The nanobody covered a mixed surface on a bacterial CdiA tRNA nuclease C-terminal domain: a stretch of strands bearing aromatic, aliphatic and acidic side chains, bordered by loops and helical segments. All structures and outcomes here were computed, and none was measured.

Target sequence: MRKDMGMIADWWYEDQGSLLELHTGYRNNIKMYLPDFTILTNEGEYEFEETKGWFPPKDYTKIKLALEQYDNPITLIFANLTNCKSNRPQYNRAMRLKPHLETKGGRLILDAGKSIFKPIQFMFEY

Starting nanobody: DVQLQESGGGLVQAGGSLRLSCAASGSTYRPIAMGWWRQAPGKEREFVARITSRGTTVLADSVKGRFTISIDSAENTLALQMNRLKPEDTAVYYCFAFYRRNYWGQGTQVTVSS

Modelled complex:
Amino acid sequence: MRKDMGMIADWWYEDQGSLLELHTGYRNNIKMYLPDFTILTNEGEYEFEETKGWFPPKDYTKIKLALEQYDNPITLIFANLTNCKSNRPQYNRAMRLKPHLETKGGRLILDAGKSIFKPIQFMFEY
Amino acid sequence: DVQLQESGGGLVQAGGSLRLSCAASGSTYRPIAMGWWRQAPGKEREFVARITSRGTTVLADSVKGRFTISIDSAENTLALQMNRLKPEDTAVYYCFAFYRRNYWGQGTQVTVSS
């Protein structure tokens, strides 16, 4: 549970220094992925969080590549992604990604609400 | 602050092998990744290989099957084993460590003669 700011050492919103290079396997084709949040744990390891309101196939591919090429946990967070007819393609993509997130120590959160995505909910200041 | 020191470069005949090492110091945090870039005279820097602390690797297509990247957690050193070297592998090889920014070594020259 990471609701307590004492559980992490530091965090950054859209940290340009955390821009991850993703190699596509063709020549020098490189995609770039900027996580919404970068977190430094008390154990001295980096973790990432990604918030989404919309989850198209290209975003699935990007996060899947990141999970394949890096070992840092990535948590994928939706405000409210339900398995209804209009959401089904996005819901199914998120559920396909879920085991990959978990293998690297991250989570899929389907119903977190927008306010939970803001770093200001962490009262950890330095 | 992170400091990186490369070693192991030199002159070798085509078909030969070299092993580069990179010692990292100055941080207790685990890097997101470590690796190697290279730069030949008059060319832009070229990605060679990257490894995470838990062993996930990415290699450039041009070196796949010939180069192996590894990390020795006991000695906190990064290694690049370069086999079947070609003249086009001639470059200055730079070690990097990624901690929300790249830290770079000074570079070590690798020269492959025909």
């Amino acid at each position: 549970m990471r609701k307590d700011m004492g559980m992490i050492a530091d965090w950054w919103y859209e940290d340009q220094g955390s821009l991850l290079e993703l190699h596509t396997g063709y020549r020098n084709n490189i995609k770039m992925y900027l996580p919404d949040f970068t977190i430094l744990t008390n154990e001295g390891e980096y973790e990432f969080e990604e918030t989404k309101g919309w989850f198209p196939p290209k975003d699935y591919t990007k996060i899947k590549l990141a999970l394949e090429q890096y070992d840092n946990p990535i948590t994928l967070i939706f405000a409210n992604l339900t398995n209804c007819k209009s959401n089904r393609p996005q819901y199914n993509r998120a559920m396909r990604l879920k085991p990959h997130l978990e293998t690297k120590g991250g989570r899929l959160i389907l119903d977190a609400g927008k306010s939970i995505f803001k770093p200001i909910q962490f009262m950890f200041e330095y | 602050d992170v400091q990186l020191q490369e070693s192991g470069g030199g002159l070798v005949q085509a078909g030969g092998s070299l092993r580069l090492s990179c010692a990292a110091s100055g941080s207790t945090y685990r890097p997101i990744a470590m690796g190697w870039w290279r730069q030949a005279p008059g060319k832009e820097r070229e990605f060679v290989a990257r490894i995470t602390s838990r062993g996930t690797t990415v290699l450039a297509d041009s070196v796949k099957g010939r180069f192996t990247i590894s990390i020795d957690s006991a000695e906190n050193t990064l290694a690049l084993q370069m086999n079947r070297l070609k003249p086009e592998d001639t470059a200055v090889y730079y070690c990097f460590a990624f901690y929300r920014r790249n830290y770079w070594g000074q570079g070590t020259q690798v020269t492959v003669s025909s």

Numbering runs sequentially along each chain, without an antibody scheme. Every replacement was made in the binder and compared with the baseline, the best design up to that point.

## Trial 1: CDR1 and CDR3

Histidine went in place of Arg30, phenylalanine in place of Ala33 and leucine in place of Arg100. Arg30 had formed a salt bridge with target Glu45 and a backbone hydrogen bond with Gly44, while Ala33 grazed target Tyr70. Arg100 had lain against target Trp12, Thr38 and Tyr46 and paired with Asp15.

This variant was predicted to bind far less strongly, and no reliable pose emerged. Lost charge pairs or crowding at 33 may have contributed.

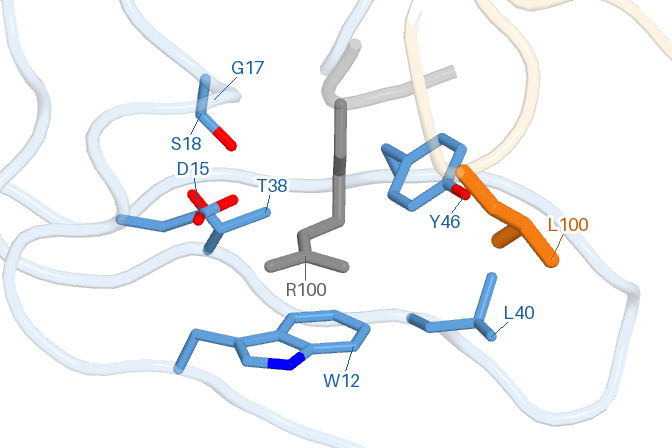
Leucine in place of Arg100, overlaid on the baseline pose near target Trp12, Asp15 and Tyr46, with the old side chain gray, the new one orange and target residues blue. Throughout, dashed lines are the polar contacts of just the one model drawn; a bond that most other predictions lack is treated as absent in the text.

## Trial 2: CDR2 and CDR3

Threonine went in place of Arg54, asparagine in place of Thr56 and leucine in place of Phe98. Arg54 had paired with target Glu45, and both CDR2 residues had touched target Asp71, Thr56 through a hydrogen bond. Phe98 had covered target Gly17, Ser18 and Leu20.

The computed result was a large loss in affinity, with the binder's placement uncertain. A disturbed hold on Asp71 was one possible cause.

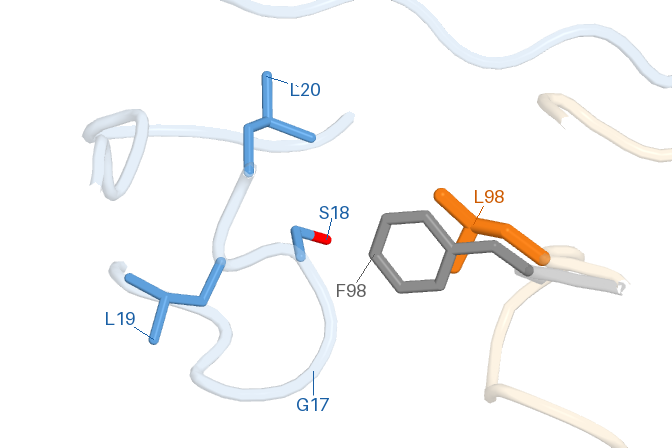
Leucine in place of Phe98, overlaid on the baseline pose beside target Gly17, Ser18 and Leu20.

## Trial 3: positions 52 and 99

Aspartate went in place of Thr52, which had rested on target Tyr70 and hydrogen-bonded to Asp71. Phenylalanine went in place of Tyr99, which only brushed target Tyr46.

The model indicated a much weaker interface and offered no dependable pose. A carboxylate beside the target's Asp71 would be expected to repel it, making the aspartate the likelier cause.

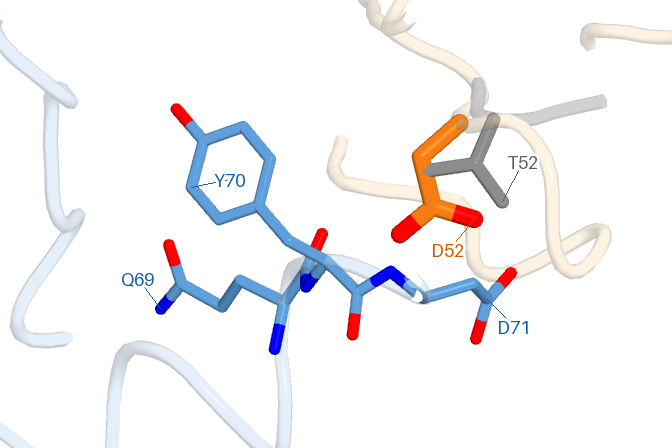
Aspartate in place of Thr52, overlaid on the baseline pose beside target Gln69, Tyr70 and Asp71.

## Trial 4: positions 50, 58 and 100

Serine went in place of Arg50, phenylalanine in place of Val58 and tyrosine in place of Arg100. Arg50 had hydrogen-bonded to target His23, Gln69, Tyr70 and the Glu21 backbone. Val58 had sat against target His23 and Gln69, and Arg100 had paired with target Asp15.

The change seemed to hurt predicted binding badly, leaving no trustworthy pose. Serine was probably too short to maintain the network of Arg50, though the added rings may also have interfered.

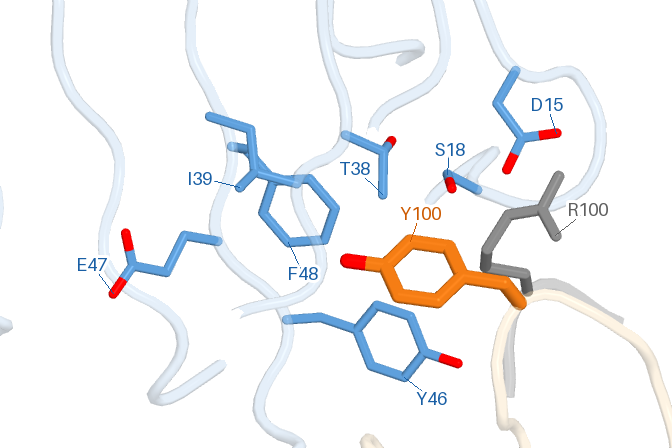
Tyrosine in place of Arg100, overlaid on the baseline pose near target Asp15, Thr38 and Tyr46.

## Trial 5: positions 29 and 50

Serine went in place of Tyr29, which had leaned on target Leu40, and asparagine in place of Arg50, the center of that hydrogen-bond network.

Per the model, recognition of the target was probably impaired. The binder adopted a different pose, with Asn50 against target Leu40 and hydrogen-bonded to Tyr46, while Ser29 found no lasting partner. The shift suggested that Arg50 helped fix the original orientation.

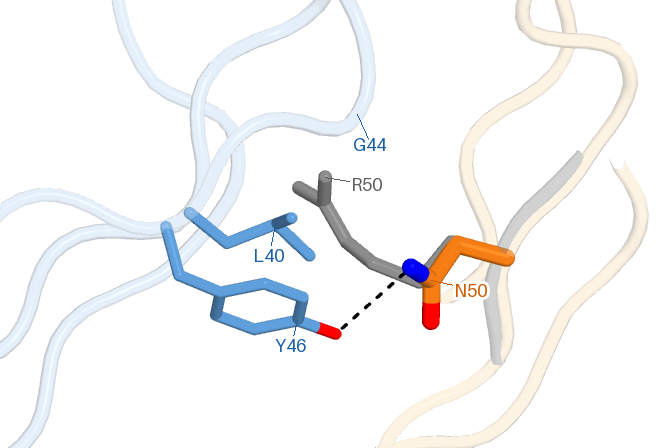
Asparagine in place of Arg50, with the old binder overlaid on the new pose near target Leu40, Gly44 and Tyr46.

## Trial 6: positions 29 and 98

Leucine went in place of Tyr29, next to target Leu40, and serine in place of Phe98, which had covered target Gly17, Ser18 and Leu20.

This variant was expected to bind less strongly. Leu29 kept target Leu40 and added Gly44, but Ser98 merely skimmed target Gly17. Lost nonpolar coverage at 98 was the more plausible explanation.

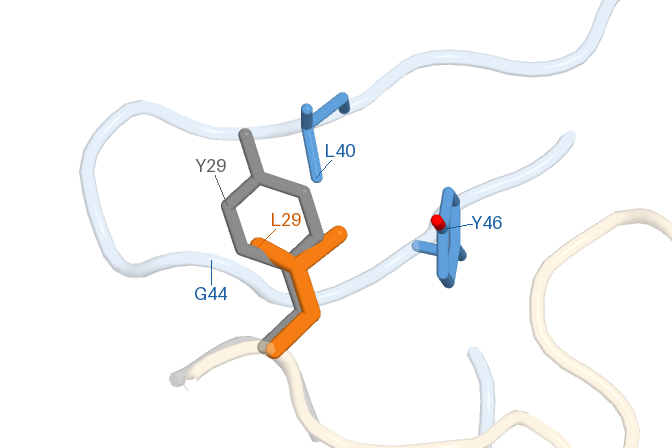
Leucine in place of Tyr29, beside target Leu40, Gly44 and Tyr46.

## Trial 7: positions 54, 99 and 100

Histidine went in place of Arg54, aspartate in place of Tyr99 and leucine in place of Arg100. The arginines had paired with target Glu45 and Asp15 respectively, and Tyr99 had lightly touched target Tyr46.

Predicted affinity fell steeply, and no pose was convincing. Removing positive charges while adding a negative one probably suited this acidic surface poorly.

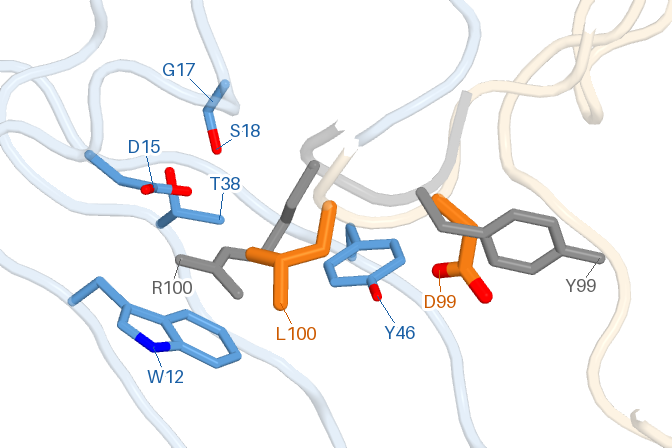
Leucine in place of Arg100 and aspartate in place of Tyr99, overlaid on the baseline pose near target Trp12, Asp15 and Tyr46.

## Trial 8: positions 52, 98 and 99

Serine went in place of Thr52, and leucine in place of both Phe98 and Tyr99. Thr52 had hydrogen-bonded to target Asp71, Phe98 had covered the target around Gly17 and Leu20, and Tyr99 had grazed target Tyr46.

The model indicated a stronger interface, and all three replacements entered the baseline. Ser52 hydrogen-bonded to the backbone of target Gln69, and the backbones of binder Arg54 and Gly55 gained hydrogen bonds to target Asp71. Leu99 settled onto target Tyr46, although Leu98 made only faint contact. Dropping the threonine methyl may have let CDR2 close around Asp71, but no replacement was tested alone.

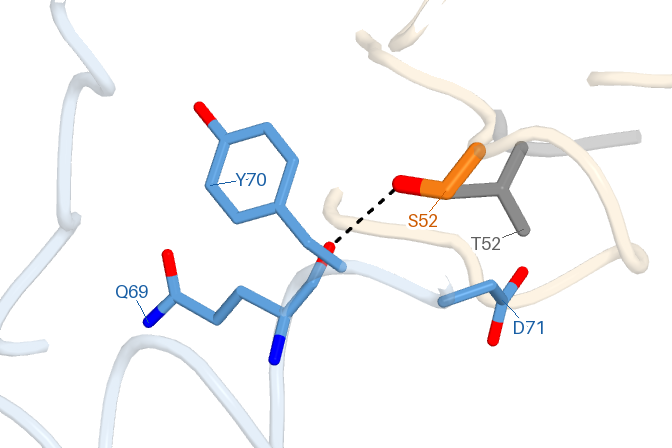
Serine in place of Thr52, beside target Gln69, Tyr70 and Asp71.

## Trial 9: positions 52, 53 and 100

Tryptophan went in place of Ser52, lysine in place of Ser53 and histidine in place of Arg100. Ser52 had nestled against target Gln69, Tyr70 and Asp71, Ser53 had brushed target Asp71 and Asn72, and Arg100 still paired with target Asp15.

The change appeared very damaging to predicted binding, and the pose was unresolved. An indole probably could not fit the space that serine had occupied.

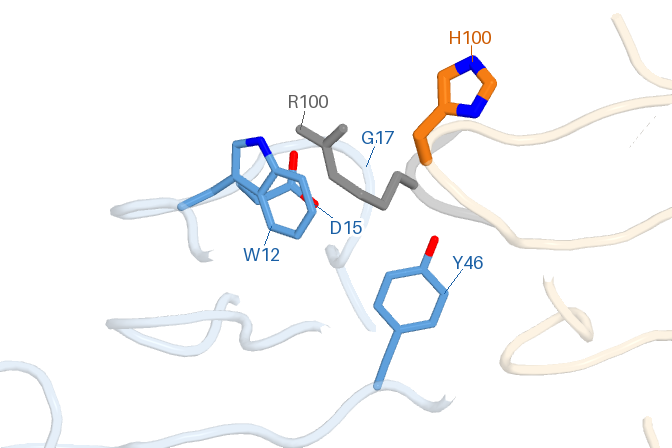
Histidine in place of Arg100, overlaid on the baseline pose near target Trp12, Asp15 and Tyr46.

## Trial 10: positions 30, 100 and 101

Lysine went in place of Arg30, valine in place of Arg100 and proline in place of Arg101. Arg30 and Arg100 had formed salt bridges with target Glu45 and Asp15 respectively, while Arg101 scarcely reached target Gly17.

Per the model, recognition probably improved, and the set was carried forward. Both salt bridges disappeared, but Lys30 kept its backbone bond to target Gly44. Val100 packed against target Trp12, Asp15, Gly17 and Tyr46, and its backbone hydrogen-bonded to Tyr46. Pro101 had no stable contact. Elsewhere, binder Trp37 met target Glu21, and binder Arg54 and Asn102 bonded to the backbones of target Lys104 and Gly17 respectively. Compact valine and rigid proline may together have seated CDR3 more closely.

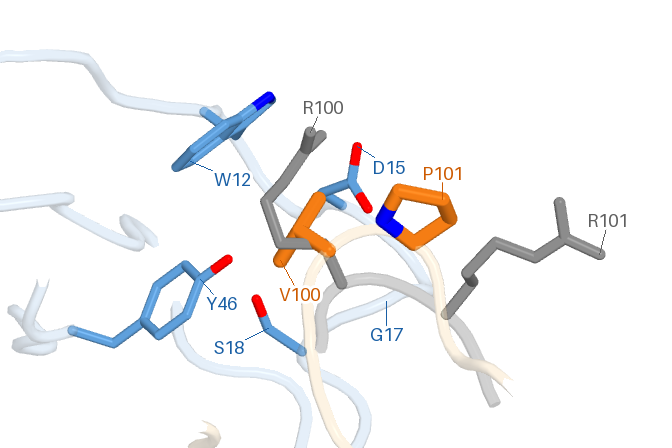
Valine in place of Arg100 and proline in place of Arg101, near target Trp12, Gly17 and Tyr46.

## Trial 11: positions 50, 98 and 100

Phenylalanine went in place of both Arg50 and Leu98, and isoleucine in place of Val100. Arg50 had held its polar network, Leu98 had lightly touched the target near Leu20, and Val100 had fitted against target Trp12 and Tyr46.

This variant was predicted to bind much more weakly and had no credible pose. Phenylalanine had been accommodated at 98 in the starting design, so suspicion fell more on the lost Arg50 hydrogen bonds or the extra bulk at 100.

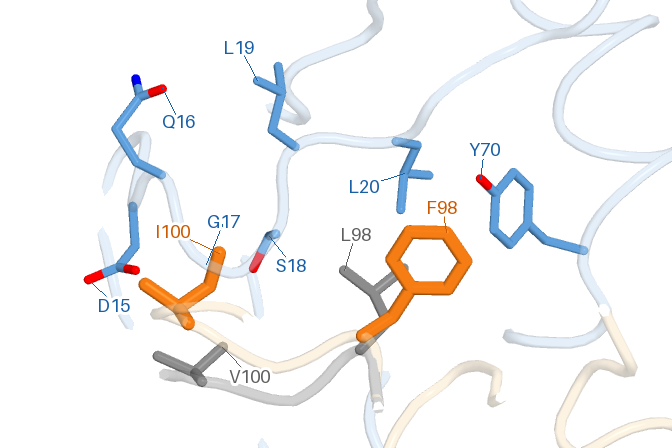
Isoleucine in place of Val100 and phenylalanine in place of Leu98, overlaid on the baseline pose near target Asp15, Gly17 and Leu20.

## Trial 12: positions 32, 33 and 100

Glutamate went in place of Ile32, leucine in place of Ala33 and serine in place of Val100. Ile32 had lain among target Tyr46, Phe48, Tyr70 and Asn72, Ala33 against target Tyr70, and Val100 against target Trp12 and Tyr46.

The calculation gave a large loss in affinity without a settled pose. Burying a charge among aromatic rings was probably costly, and the other replacements may have spoiled the fit further.

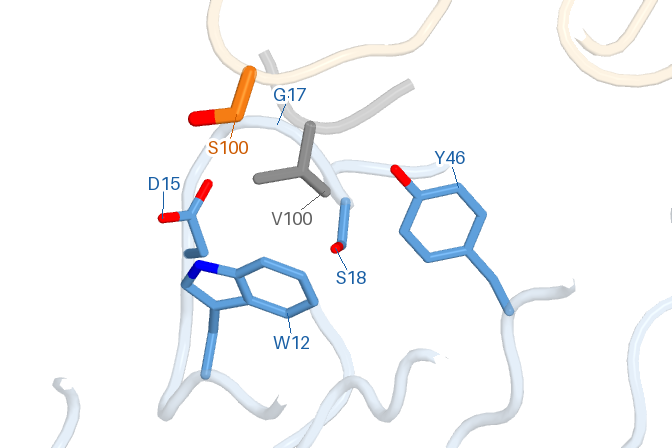
Serine in place of Val100, overlaid on the baseline pose near target Trp12, Gly17 and Tyr46.

## Trial 13: positions 29 and 102

Asparagine went in place of Tyr29, which had rested on target Leu40. Arginine went in place of Asn102, which had hydrogen-bonded to the backbone of target Gly17.

The modelled interface strengthened, and both replacements joined the baseline. Asn29 touched target Leu40 and Gly44. Arg102 bonded to the backbone of target Leu19 and formed a salt bridge with Glu21. That long, charged reach offered the clearest explanation, although its effect was not isolated.

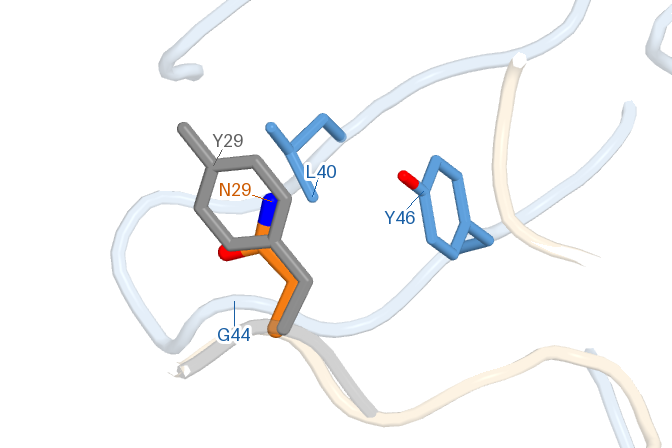
Asparagine in place of Tyr29, beside target Leu40, Gly44 and Tyr46.

## Trial 14: CDR2

Alanine went in place of Ser52, and serine in place of both Arg54 and Gly55. Ser52 had bonded to the backbone of target Gln69, and the other two had used their own backbones to bond to target Asp71.

The change seemed to hurt predicted binding. Ala52 made only glancing contact, both new serines disengaged, and binder Thr56 lost its backbone bond to target Asp71. Since backbone bonds vanished, the turn had probably changed shape, perhaps for want of glycine's flexibility or the Ser52 hydroxyl.

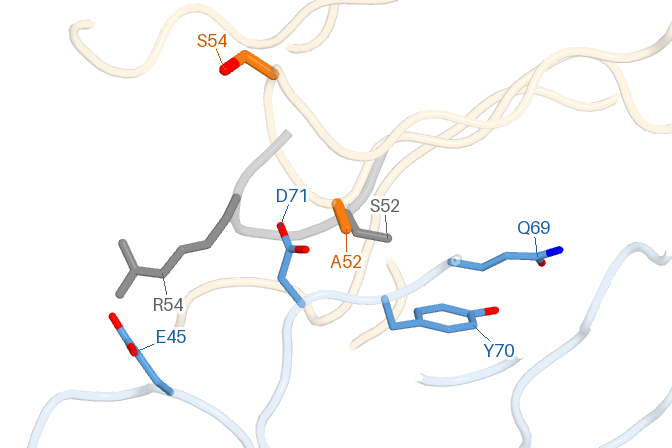
Alanine in place of Ser52 and serine in place of Arg54, near target Glu45, Gln69, Tyr70 and Asp71.

## Trial 15: positions 52, 100 and 102

Valine went in place of Ser52, isoleucine in place of Val100 and phenylalanine in place of Arg102. Ser52 had bonded to target Gln69, Val100 had packed against target Trp12, Gly17 and Tyr46, and Arg102 had engaged target Leu19 and Glu21.

Per the model, recognition was probably severely impaired, with no reliable placement. Neither valine nor phenylalanine could supply the side-chain hydrogen bonds it displaced, a plausible reason for the loss.

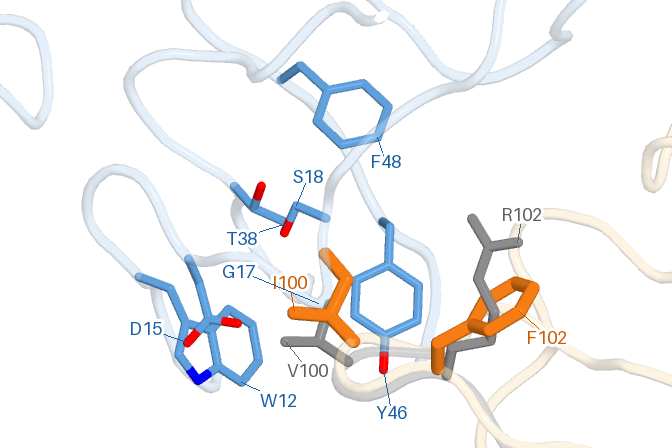
Isoleucine in place of Val100 and phenylalanine in place of Arg102, overlaid on the baseline pose near target Trp12, Gly17 and Tyr46.

## Trial 16: positions 29, 52 and 58

Tyrosine went back in place of Asn29 and threonine in place of Ser52, with isoleucine in place of Val58. The old residues had touched, respectively, target Leu40 and Gly44, target Gln69 through Asp71, and target His23 and Gln69.

This variant was expected to bind less strongly. Positions 29 and 58 kept their partners, and binder Lys30 even gained a salt bridge with target Glu45. Thr52, however, bonded to target Asp71 instead of Gln69, and binder Gly55 and Thr56 lost their backbone bonds to Asp71. This echoed trial 8 in reverse, supporting the inference that serine better suited the turn.

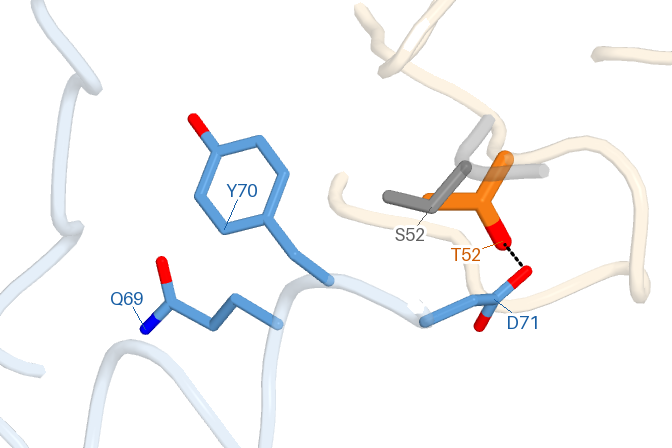
Threonine in place of Ser52, beside target Gln69, Tyr70 and Asp71.

## Trial 17: positions 33 and 100

Glycine went in place of Ala33, which had touched target Tyr70, and lysine in place of Val100, which had fitted against target Trp12, Gly17 and Tyr46.

Computed affinity dropped sharply. Lys100 kept target Trp12 and paired with Asp15 but gave up Tyr46, and Gly33 lost steady contact. Binder Leu99 also left target Tyr46, and binder Arg50 lost its bond to target Gln69. The salt bridge apparently could not compensate for looser packing.

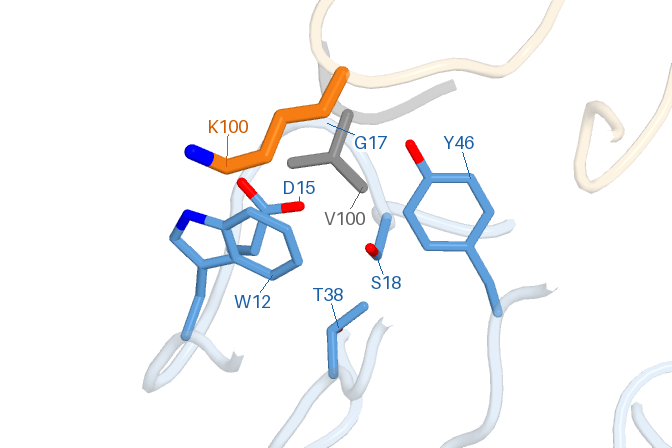
Lysine in place of Val100, near target Trp12, Asp15 and Tyr46.

## The resulting design

The best design came from trial 13 and combined the replacements of trials 8, 10 and 13. It was predicted to bind far better than the starting nanobody, with a confidently modelled interface.

Final sequence: DVQLQESGGGLVQAGGSLRLSCAASGSTNKPIAMGWWRQAPGKEREFVARISSRGTTVLADSVKGRFTISIDSAENTLALQMNRLKPEDTAVYYCFALLVPRYWGQGTQVTVSS

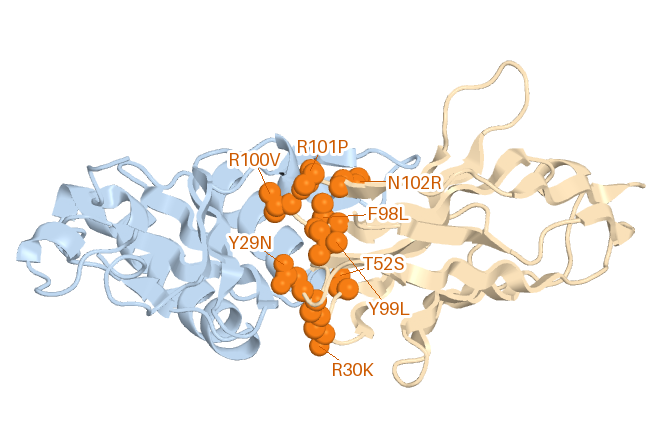
The whole final complex, with the target pale blue, the binder pale orange and side chains that differ from the start shown as orange spheres.

## What the predictions favored

The predictions favored a binder that combined close nonpolar packing with well-placed hydrogen bonds. Around target Tyr46 and Tyr70, this meant compact aliphatic side chains: Ile32, Ala33, Leu99 and Val100. Arg50 tied together target Glu21, His23, Gln69 and Tyr70, flanked by binder Phe47 and Val58, and every variant lacking it fared worse. Target Asp71 was best held by the backbone of binder residues 54 to 56, with a small hydroxyl at 52 and glycine at 55. At the edges, Arg102 supplied a charge for target Glu21, and the Lys30 backbone bonded to target Gly44.

Salt bridges to target Asp15 and Glu45 appeared dispensable. The predictions argued against acids at 32, 52 or 99, anything larger than serine at 52, departures from alanine at 33, and trading the valine at 100 for a longer or polar side chain. Because replacements were always tried in groups, these preferences remained inferences.